# Antibody Fv designs against a gamma carbonic anhydrase family protein

The target was a gamma carbonic anhydrase family protein from Thermoproteaceae, and the sequence used may be a single domain of it. The site spanned strands and loops, with exposed valines lying among acidic and basic side chains.

Target sequence: MPIVRVGDKVPRIGRNVFIASTAYVIGDVVIGDNVSIWPHAVIRGDEDSIVIGDNSNIQDGAVIHTDVGFPARIGRGVTIGHRAIVHGATVEDEVIIGMGAIVLNGAVIGSGSIVGAGAVVTQGTKIPPNSIVVGVPAKVVRQATDADREYIRNNYQAYLRLARMYMDNGVNL

Starting Fv: VH: QVQLVQSGAEVKKPGASVKVSCKASGYTFSEYEIHWVRQAPGQGLEWMGYIMPKTGLIKYNEKFKGKATMTSDTSASTAYMELSSLRSDDTAVYYCARGIGMLGHLKYWGQGTTVTVSS VL: DIVMTQSPSTLSASVGDRVTITCKASQSIYPLLAWYQQKPGKAPKLLISDADTLQSGVPSRFSGSGSGTEFTLTISSLQPDDFATYFCQQRFSTSRTFGQGTKLEIK

Folding the sequences together gives this model.
């Protein structure tokens, strides 16, 4: 059962949500409409609450967790890449968190930003909107261009189509 | 059954301090936040902050930083809130409260402690 | 800070009336909103959690709805015990702000 109660909290799941059978959504979690959650992803709201906005995708092996006082807030049209970790952090609308990236407690990733694969955004770091961020520790290396913003939109839109294909064909991973 | 029992009413002069206690029972004290909420006479509810006894994490409403100090004593299952440099506009009822689970909405409330600051 | 604005501030109504109280958040808080009832001299009582979840022991004439920025508390047929002050509160941010309150008075 990929949806798990903790105490008085059971995840609230929006419309048209795809959840792979090997994923887990646990506890105090709110999932928006048209969200897709891919194999082996873990979204565990047992320390503080998690919100994932509409049209977002949580890719294979990604982890979203929290600490007391550090809720996770994922906006609309967000891509959380393969094996990325978002822990007690805010990811604003239309952001890509690159595969294997780590975003730590209290960090804020401003809207329209891309966090590069494998980057580590350290605790409390505030990344401005429209930023391209790379490295360990992560640093802003440039502003996002119109092409970067289009890439972000194309990515989550591709996942909307992909999730719909899986659901329409009865595929449950 | 979850219970929160607060210390009794206090009358203080301006410039003094007061320490309000909130003794918890019926659950594992260290595992849940204790929130503090004030209500001035005839006014609404105002969230002041919380303490997480297990870790010692404290989050203050910015308005009360420097005014309120929150502590806890896990061995006594008691949370405390100290108000310093009291002014007449600190006159209020002060409530402690615990959520329904996992940092949920505040379900279990103490009876309130009236603090009156008068010259 | 997320500002919670209730309307109306005061509402006069008769027993049997259908009553609606509104809470507006300054930004989306998803369904992370509670409604409380408070009578004079008493601690607040949680009525509804997470926008629409009725708490145990709360009469079924109370209901809540909304998500995002607009939320409603409805009492379908007002009873004498319902004259009180009502507050909304958000839990989306750590600040946990309350609305300013709505006093429901007997007409």

All structures and binding outcomes here were computed, and none was checked by experiment. Residues are numbered sequentially along each chain, not by an antibody scheme. Each design was made from, and compared with, the best one so far, called the working design.

## The light-chain loops and heavy-chain CDR-H1

Changing light-chain arginine 91 to lysine, in CDR-L3, sent computed binding sharply down. Arg91 had formed a salt bridge with target Asp28 while lying near the like-charged target Lys9. The lysine variant could not be placed reliably on the target. Since the charge was kept, the reach or hydrogen-bonding geometry of arginine probably mattered.

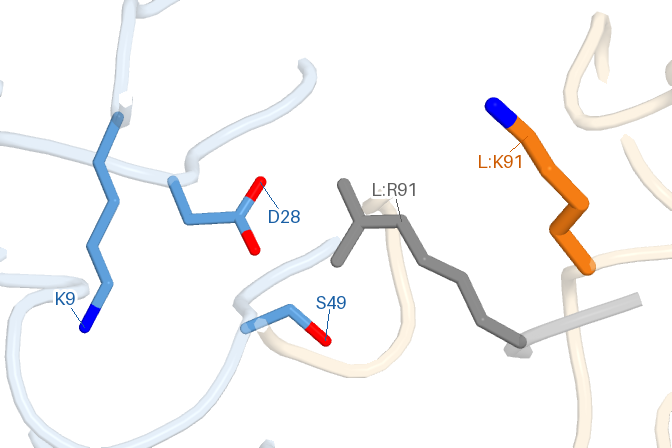
Light-chain arginine 91 to lysine, with the old side chain in gray, the new one in orange, and target Lys9, Asp28 and Ser49 in blue. Throughout, dashed lines are the polar contacts of just the one model drawn; the text follows the consensus of the predictions, so the two can differ.

Heavy-chain glutamate 33 to serine (CDR-H1), together with light-chain leucine 32 to valine (CDR-L1), was predicted to impair binding. Glu33 had made no consistent contact, and Leu32 had only grazed target Val30, Val51 and Arg73. The new complex was uncertain, and those sparse contacts did not explain the decline.

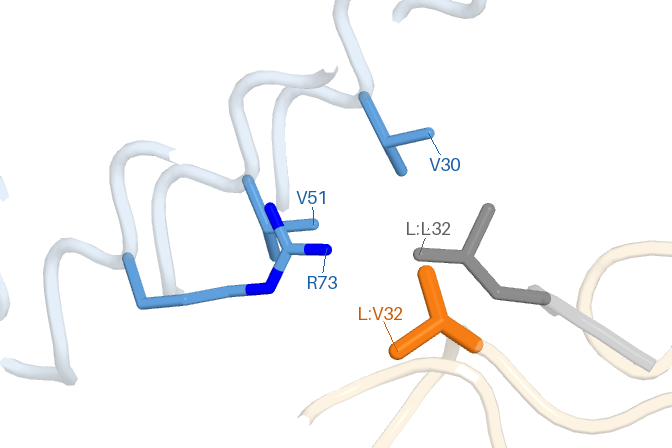
Light-chain leucine 32 to valine, near target Val30, Val51 and Arg73.

Light-chain aspartate 50 to glycine, in CDR-L2, was computed to be strongly unfavorable. Asp50 had made a salt bridge with target Lys9 and a backbone hydrogen bond to target Arg12. Glycine removed the carboxylate and may have loosened the loop, and no dependable binding mode emerged.

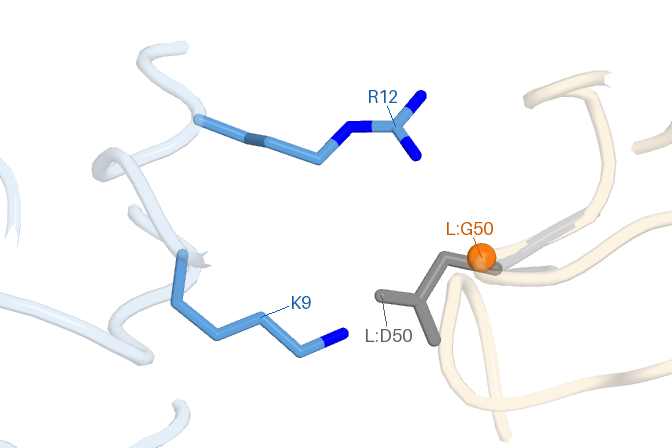
Light-chain aspartate 50 to glycine, overlaid on the earlier pose beside target Lys9 and Arg12.

With light-chain leucine 32 to methionine and light-chain phenylalanine 92 to tryptophan, computed binding fell steeply. Phe92, in CDR-L3, had rested against target Arg73 and made a backbone hydrogen bond to it, while Leu32 had lain at the margin of the same patch. The larger ring may have crowded this spot, but the placement was uncertain and neither substitution was tested alone.

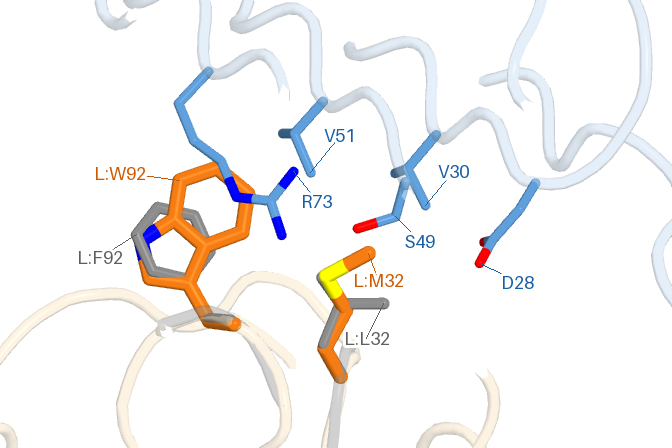
Light-chain phenylalanine 92 to tryptophan and leucine 32 to methionine, overlaid on the earlier pose near target Val30, Val51 and Arg73.

Light-chain phenylalanine 92 to leucine was predicted to impair binding. The model no longer settled on a clear complex. Leucine kept the hydrophobic character, so the flat aromatic face was probably what had suited target Arg73.

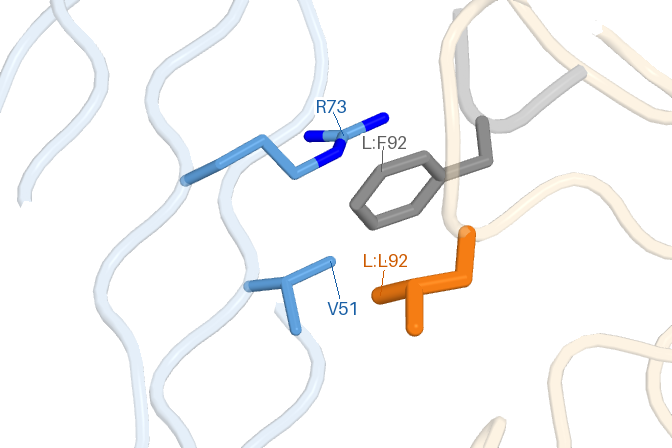
Light-chain phenylalanine 92 to leucine, beside target Val51 and Arg73.

A design combining heavy-chain glutamate 33 to phenylalanine with light-chain arginine 91 to lysine was computed to be unfavorable. It again replaced the arginine that had paired with target Asp28. The decline was smaller than with lysine alone, hinting that the heavy-chain substitution offset some of the cost, although neither variant gave a trustworthy structure.

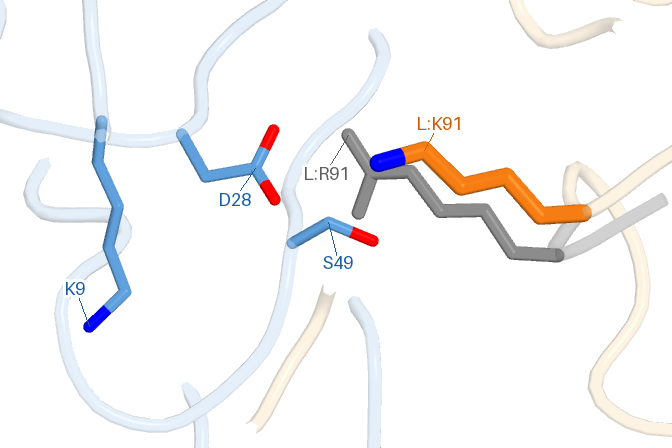
Light-chain arginine 91 to lysine, near target Lys9, Asp28 and Ser49.

Light-chain arginine 91 to tyrosine brought computed binding far down. A neutral ring could not supply the salt bridge to target Asp28, and the Fv's position was left unresolved. Taken with the lysine result, this suggested a need for both the charge and the shape of arginine.

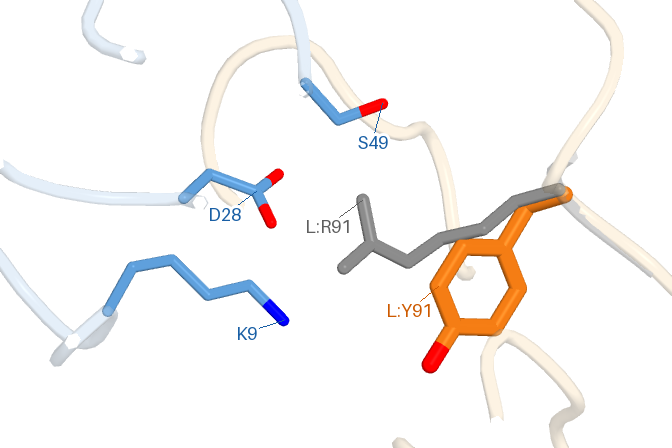
Light-chain arginine 91 to tyrosine, overlaid on the earlier pose with target Lys9, Asp28 and Ser49.

Light-chain leucine 32 to lysine was predicted to impair binding severely. No reliable complex was obtained, but in the earlier arrangement lysine would have put a positive charge near target Val30, Val51 and Arg73, plausibly a poor match for nonpolar and basic neighbors. The starting Fv remained the working design.

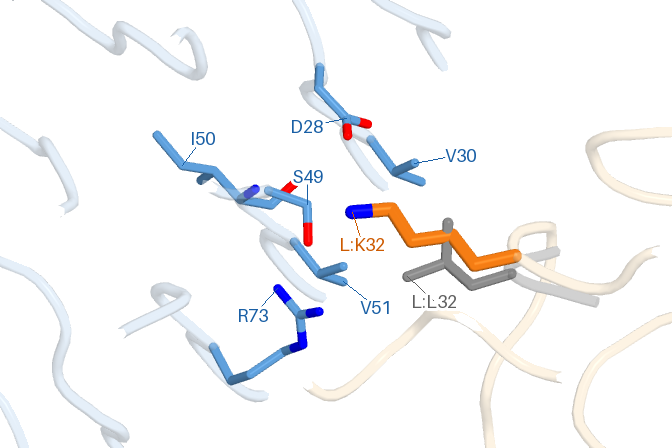
Light-chain leucine 32 to lysine, overlaid on the earlier pose near target Asp28, Val30, Val51 and Arg73.

## Heavy-chain CDR-H2 and CDR-H3 around target Val68

Changing heavy-chain methionine 52 to tyrosine, in CDR-H2, sent computed binding sharply up. Both residues lay against target Val68, and elsewhere light-chain Asp50 lost its salt bridge to target Lys9, so the contacts alone did not explain the gain. A rigid ring may have covered the valine better than a flexible chain. This became the working design.

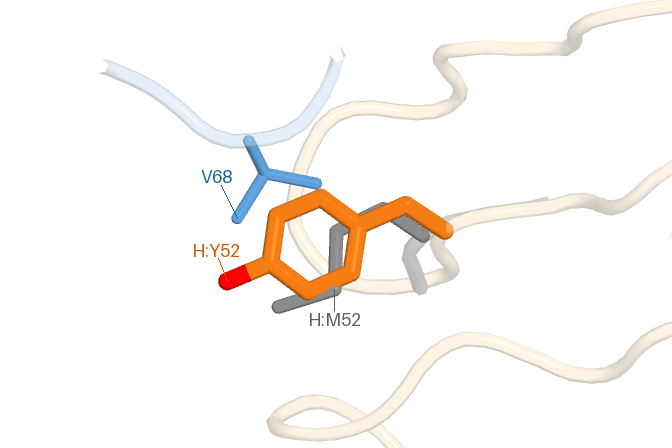
Heavy-chain methionine 52 to tyrosine, beside target Val68.

Heavy-chain tyrosine 52 to tryptophan, with heavy-chain leucine 103 to methionine in CDR-H3, was computed to be highly unfavorable. Tyr52 and Leu103 had both pressed against target Val68, and Leu103 also against target Asp48. The variant had no well-defined placement. Tryptophan may have been too bulky, but its effect could not be separated from that of methionine.

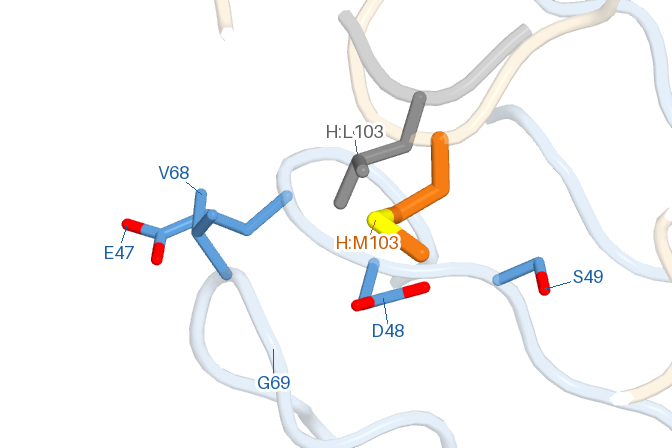
Heavy-chain leucine 103 to methionine, overlaid on the earlier pose near target Glu47, Asp48 and Val68.

Heavy-chain methionine 102 to lysine and leucine 103 to asparagine were together predicted to improve binding greatly. Met102 had touched target Val68 and made a backbone hydrogen bond to target Lys9. Lys102 kept the valine contact and traded the hydrogen bond for a salt bridge with target Glu47. Asn103 gave up leucine's contact with Val68, stayed against target Asp48, and hydrogen-bonded to it and to the backbone of Glu47. Polar side chains probably suited this acidic loop better, though neither substitution could be credited alone.

Elsewhere, light-chain Asp50 regained its salt bridge with target Lys9. Heavy-chain Leu57 shifted from target Val68 to Gly69, heavy-chain Lys59 lost contact with Gly69, and heavy-chain Glu33 came close to target Asp48. Both substitutions were carried into the working design.

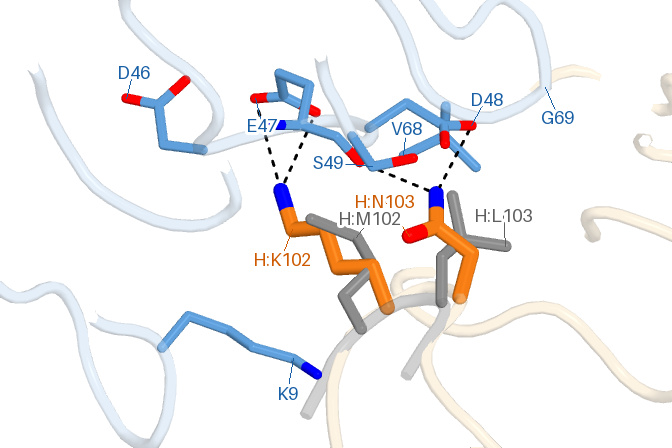
Heavy-chain methionine 102 to lysine and leucine 103 to asparagine, with target Lys9, Glu47, Asp48 and Val68.

## Light-chain CDR-L1 on the target strands

Light-chain tyrosine 30 to leucine was computed to be strongly unfavorable. Tyr30 had spread across target Val30, Val51 and Gly53, whereas leucine reached only Val51. The broad ring was apparently needed to cover this patch of small residues.

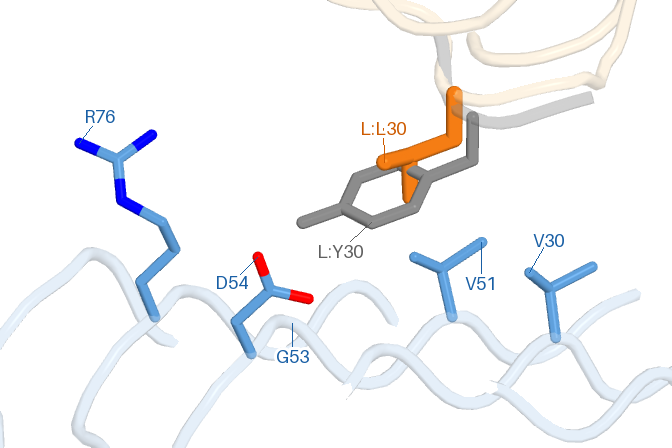
Light-chain tyrosine 30 to leucine, near target Val30, Val51 and Gly53.

With light-chain leucine 32 to threonine, computed binding dropped steeply. Leucine's faint contacts with target Val30, Val51 and Arg73 disappeared. Light-chain Tyr30 also came off both valines, although it gained a hydrogen bond to target Arg12. Leu32 may therefore have supported the loop and positioned Tyr30, which would fit the decline in every design that replaced it.

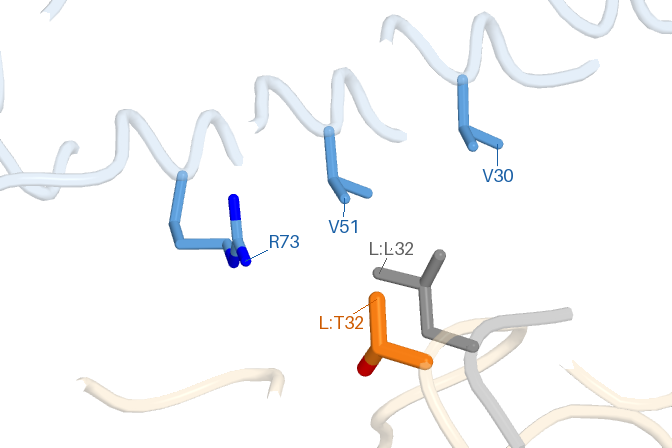
Light-chain leucine 32 to threonine, beside target Val30, Val51 and Arg73.

## The heavy chain beside target Asp48

Heavy-chain glutamate 33 to valine was predicted to improve binding. In the working design, Glu33 had leaned on target Val68 with its negative charge near target Asp48. Valine only brushed Val68, and heavy-chain Asn103 lost its packing against Asp48 and its hydrogen bond to the target Glu47 backbone. Relief of the charge repulsion probably outweighed those losses. Val33 joined the working design.

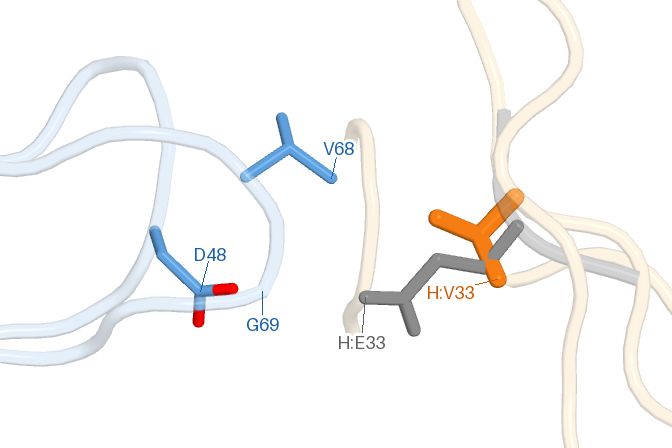
Heavy-chain glutamate 33 to valine, near target Asp48, Val68 and Gly69.

Heavy-chain asparagine 103 to histidine left computed binding essentially unchanged. Histidine kept the hydrogen bond to target Asp48 and added packing against it, suggesting that the hydrogen bond mattered more than the extra surface. Asn103 was retained.

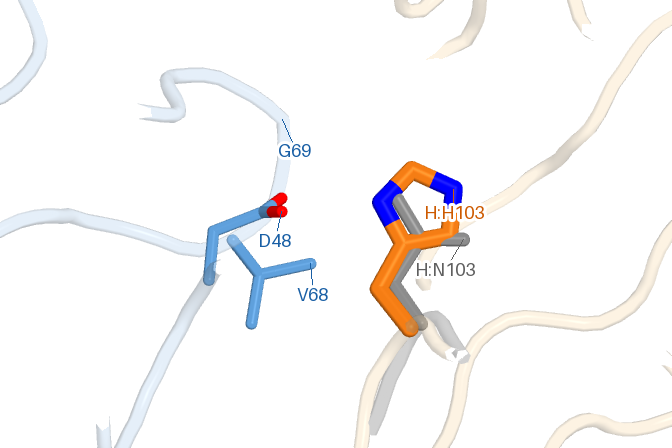
Heavy-chain asparagine 103 to histidine, with target Asp48, Val68 and Gly69.

## Light-chain CDR-L2 beside target Arg12

Light-chain threonine 53 to isoleucine was computed to be about neutral. Each residue made only glancing contact with target Arg12, so the position probably contributed little. The working design kept Thr53.

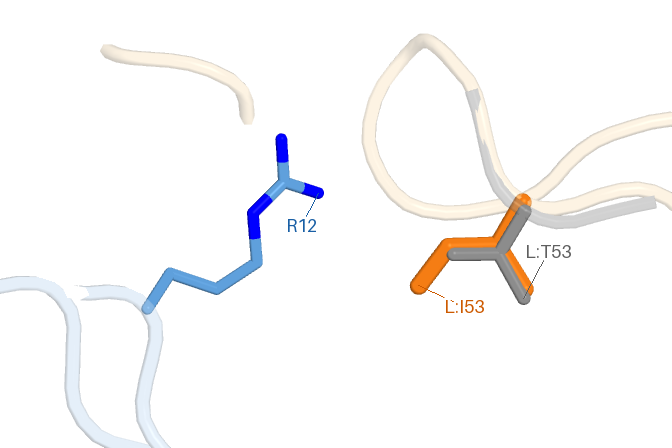
Light-chain threonine 53 to isoleucine, beside target Arg12.

## The whole interface

The best design carried heavy-chain Val33, Tyr52, Lys102 and Asn103 with the starting light chain. Its computed binding was far above that of the starting Fv, and its interface was predicted with confidence.

Final Fv: VH: QVQLVQSGAEVKKPGASVKVSCKASGYTFSEYVIHWVRQAPGQGLEWMGYIYPKTGLIKYNEKFKGKATMTSDTSASTAYMELSSLRSDDTAVYYCARGIGKNGHLKYWGQGTTVTVSS VL: DIVMTQSPSTLSASVGDRVTITCKASQSIYPLLAWYQQKPGKAPKLLISDADTLQSGVPSRFSGSGSGTEFTLTISSLQPDDFATYFCQQRFSTSRTFGQGTKLEIK

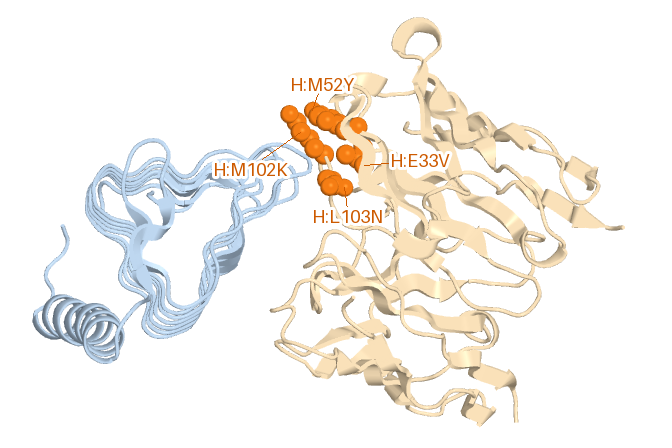
The final complex, with the target in pale blue, the Fv in pale orange and the side chains that differ from the start as orange spheres.

On the light chain, the predictions favored aromatic rings over the target strands: Tyr30 across target Val30, Val51 and Gly53, and Phe92 against target Val51 and Arg73, with Leu32 kept nearby. They also favored Arg91 paired with target Asp28 and Asp50 with target Lys9. Light-chain Pro31 and Asp52 engaged target Arg12 but were never varied.

On the heavy chain, they favored Tyr52 against target Val68, and a combination of positive Lys102 at target Glu47 with a hydrogen-bonding asparagine or histidine at position 103, facing target Asp48. Uncharged valine was preferred to glutamate at position 33. Heavy-chain Leu57 on target Gly69 and Ile100 on target Asp8 and Lys9 added untested packing.

The predictions argued against placing an acid beside target Asp48, trading the light-chain rings for leucine, or removing light-chain Asp50. They also disfavored replacing light-chain Arg91, even with lysine, or Leu32, despite its slight contact with the target.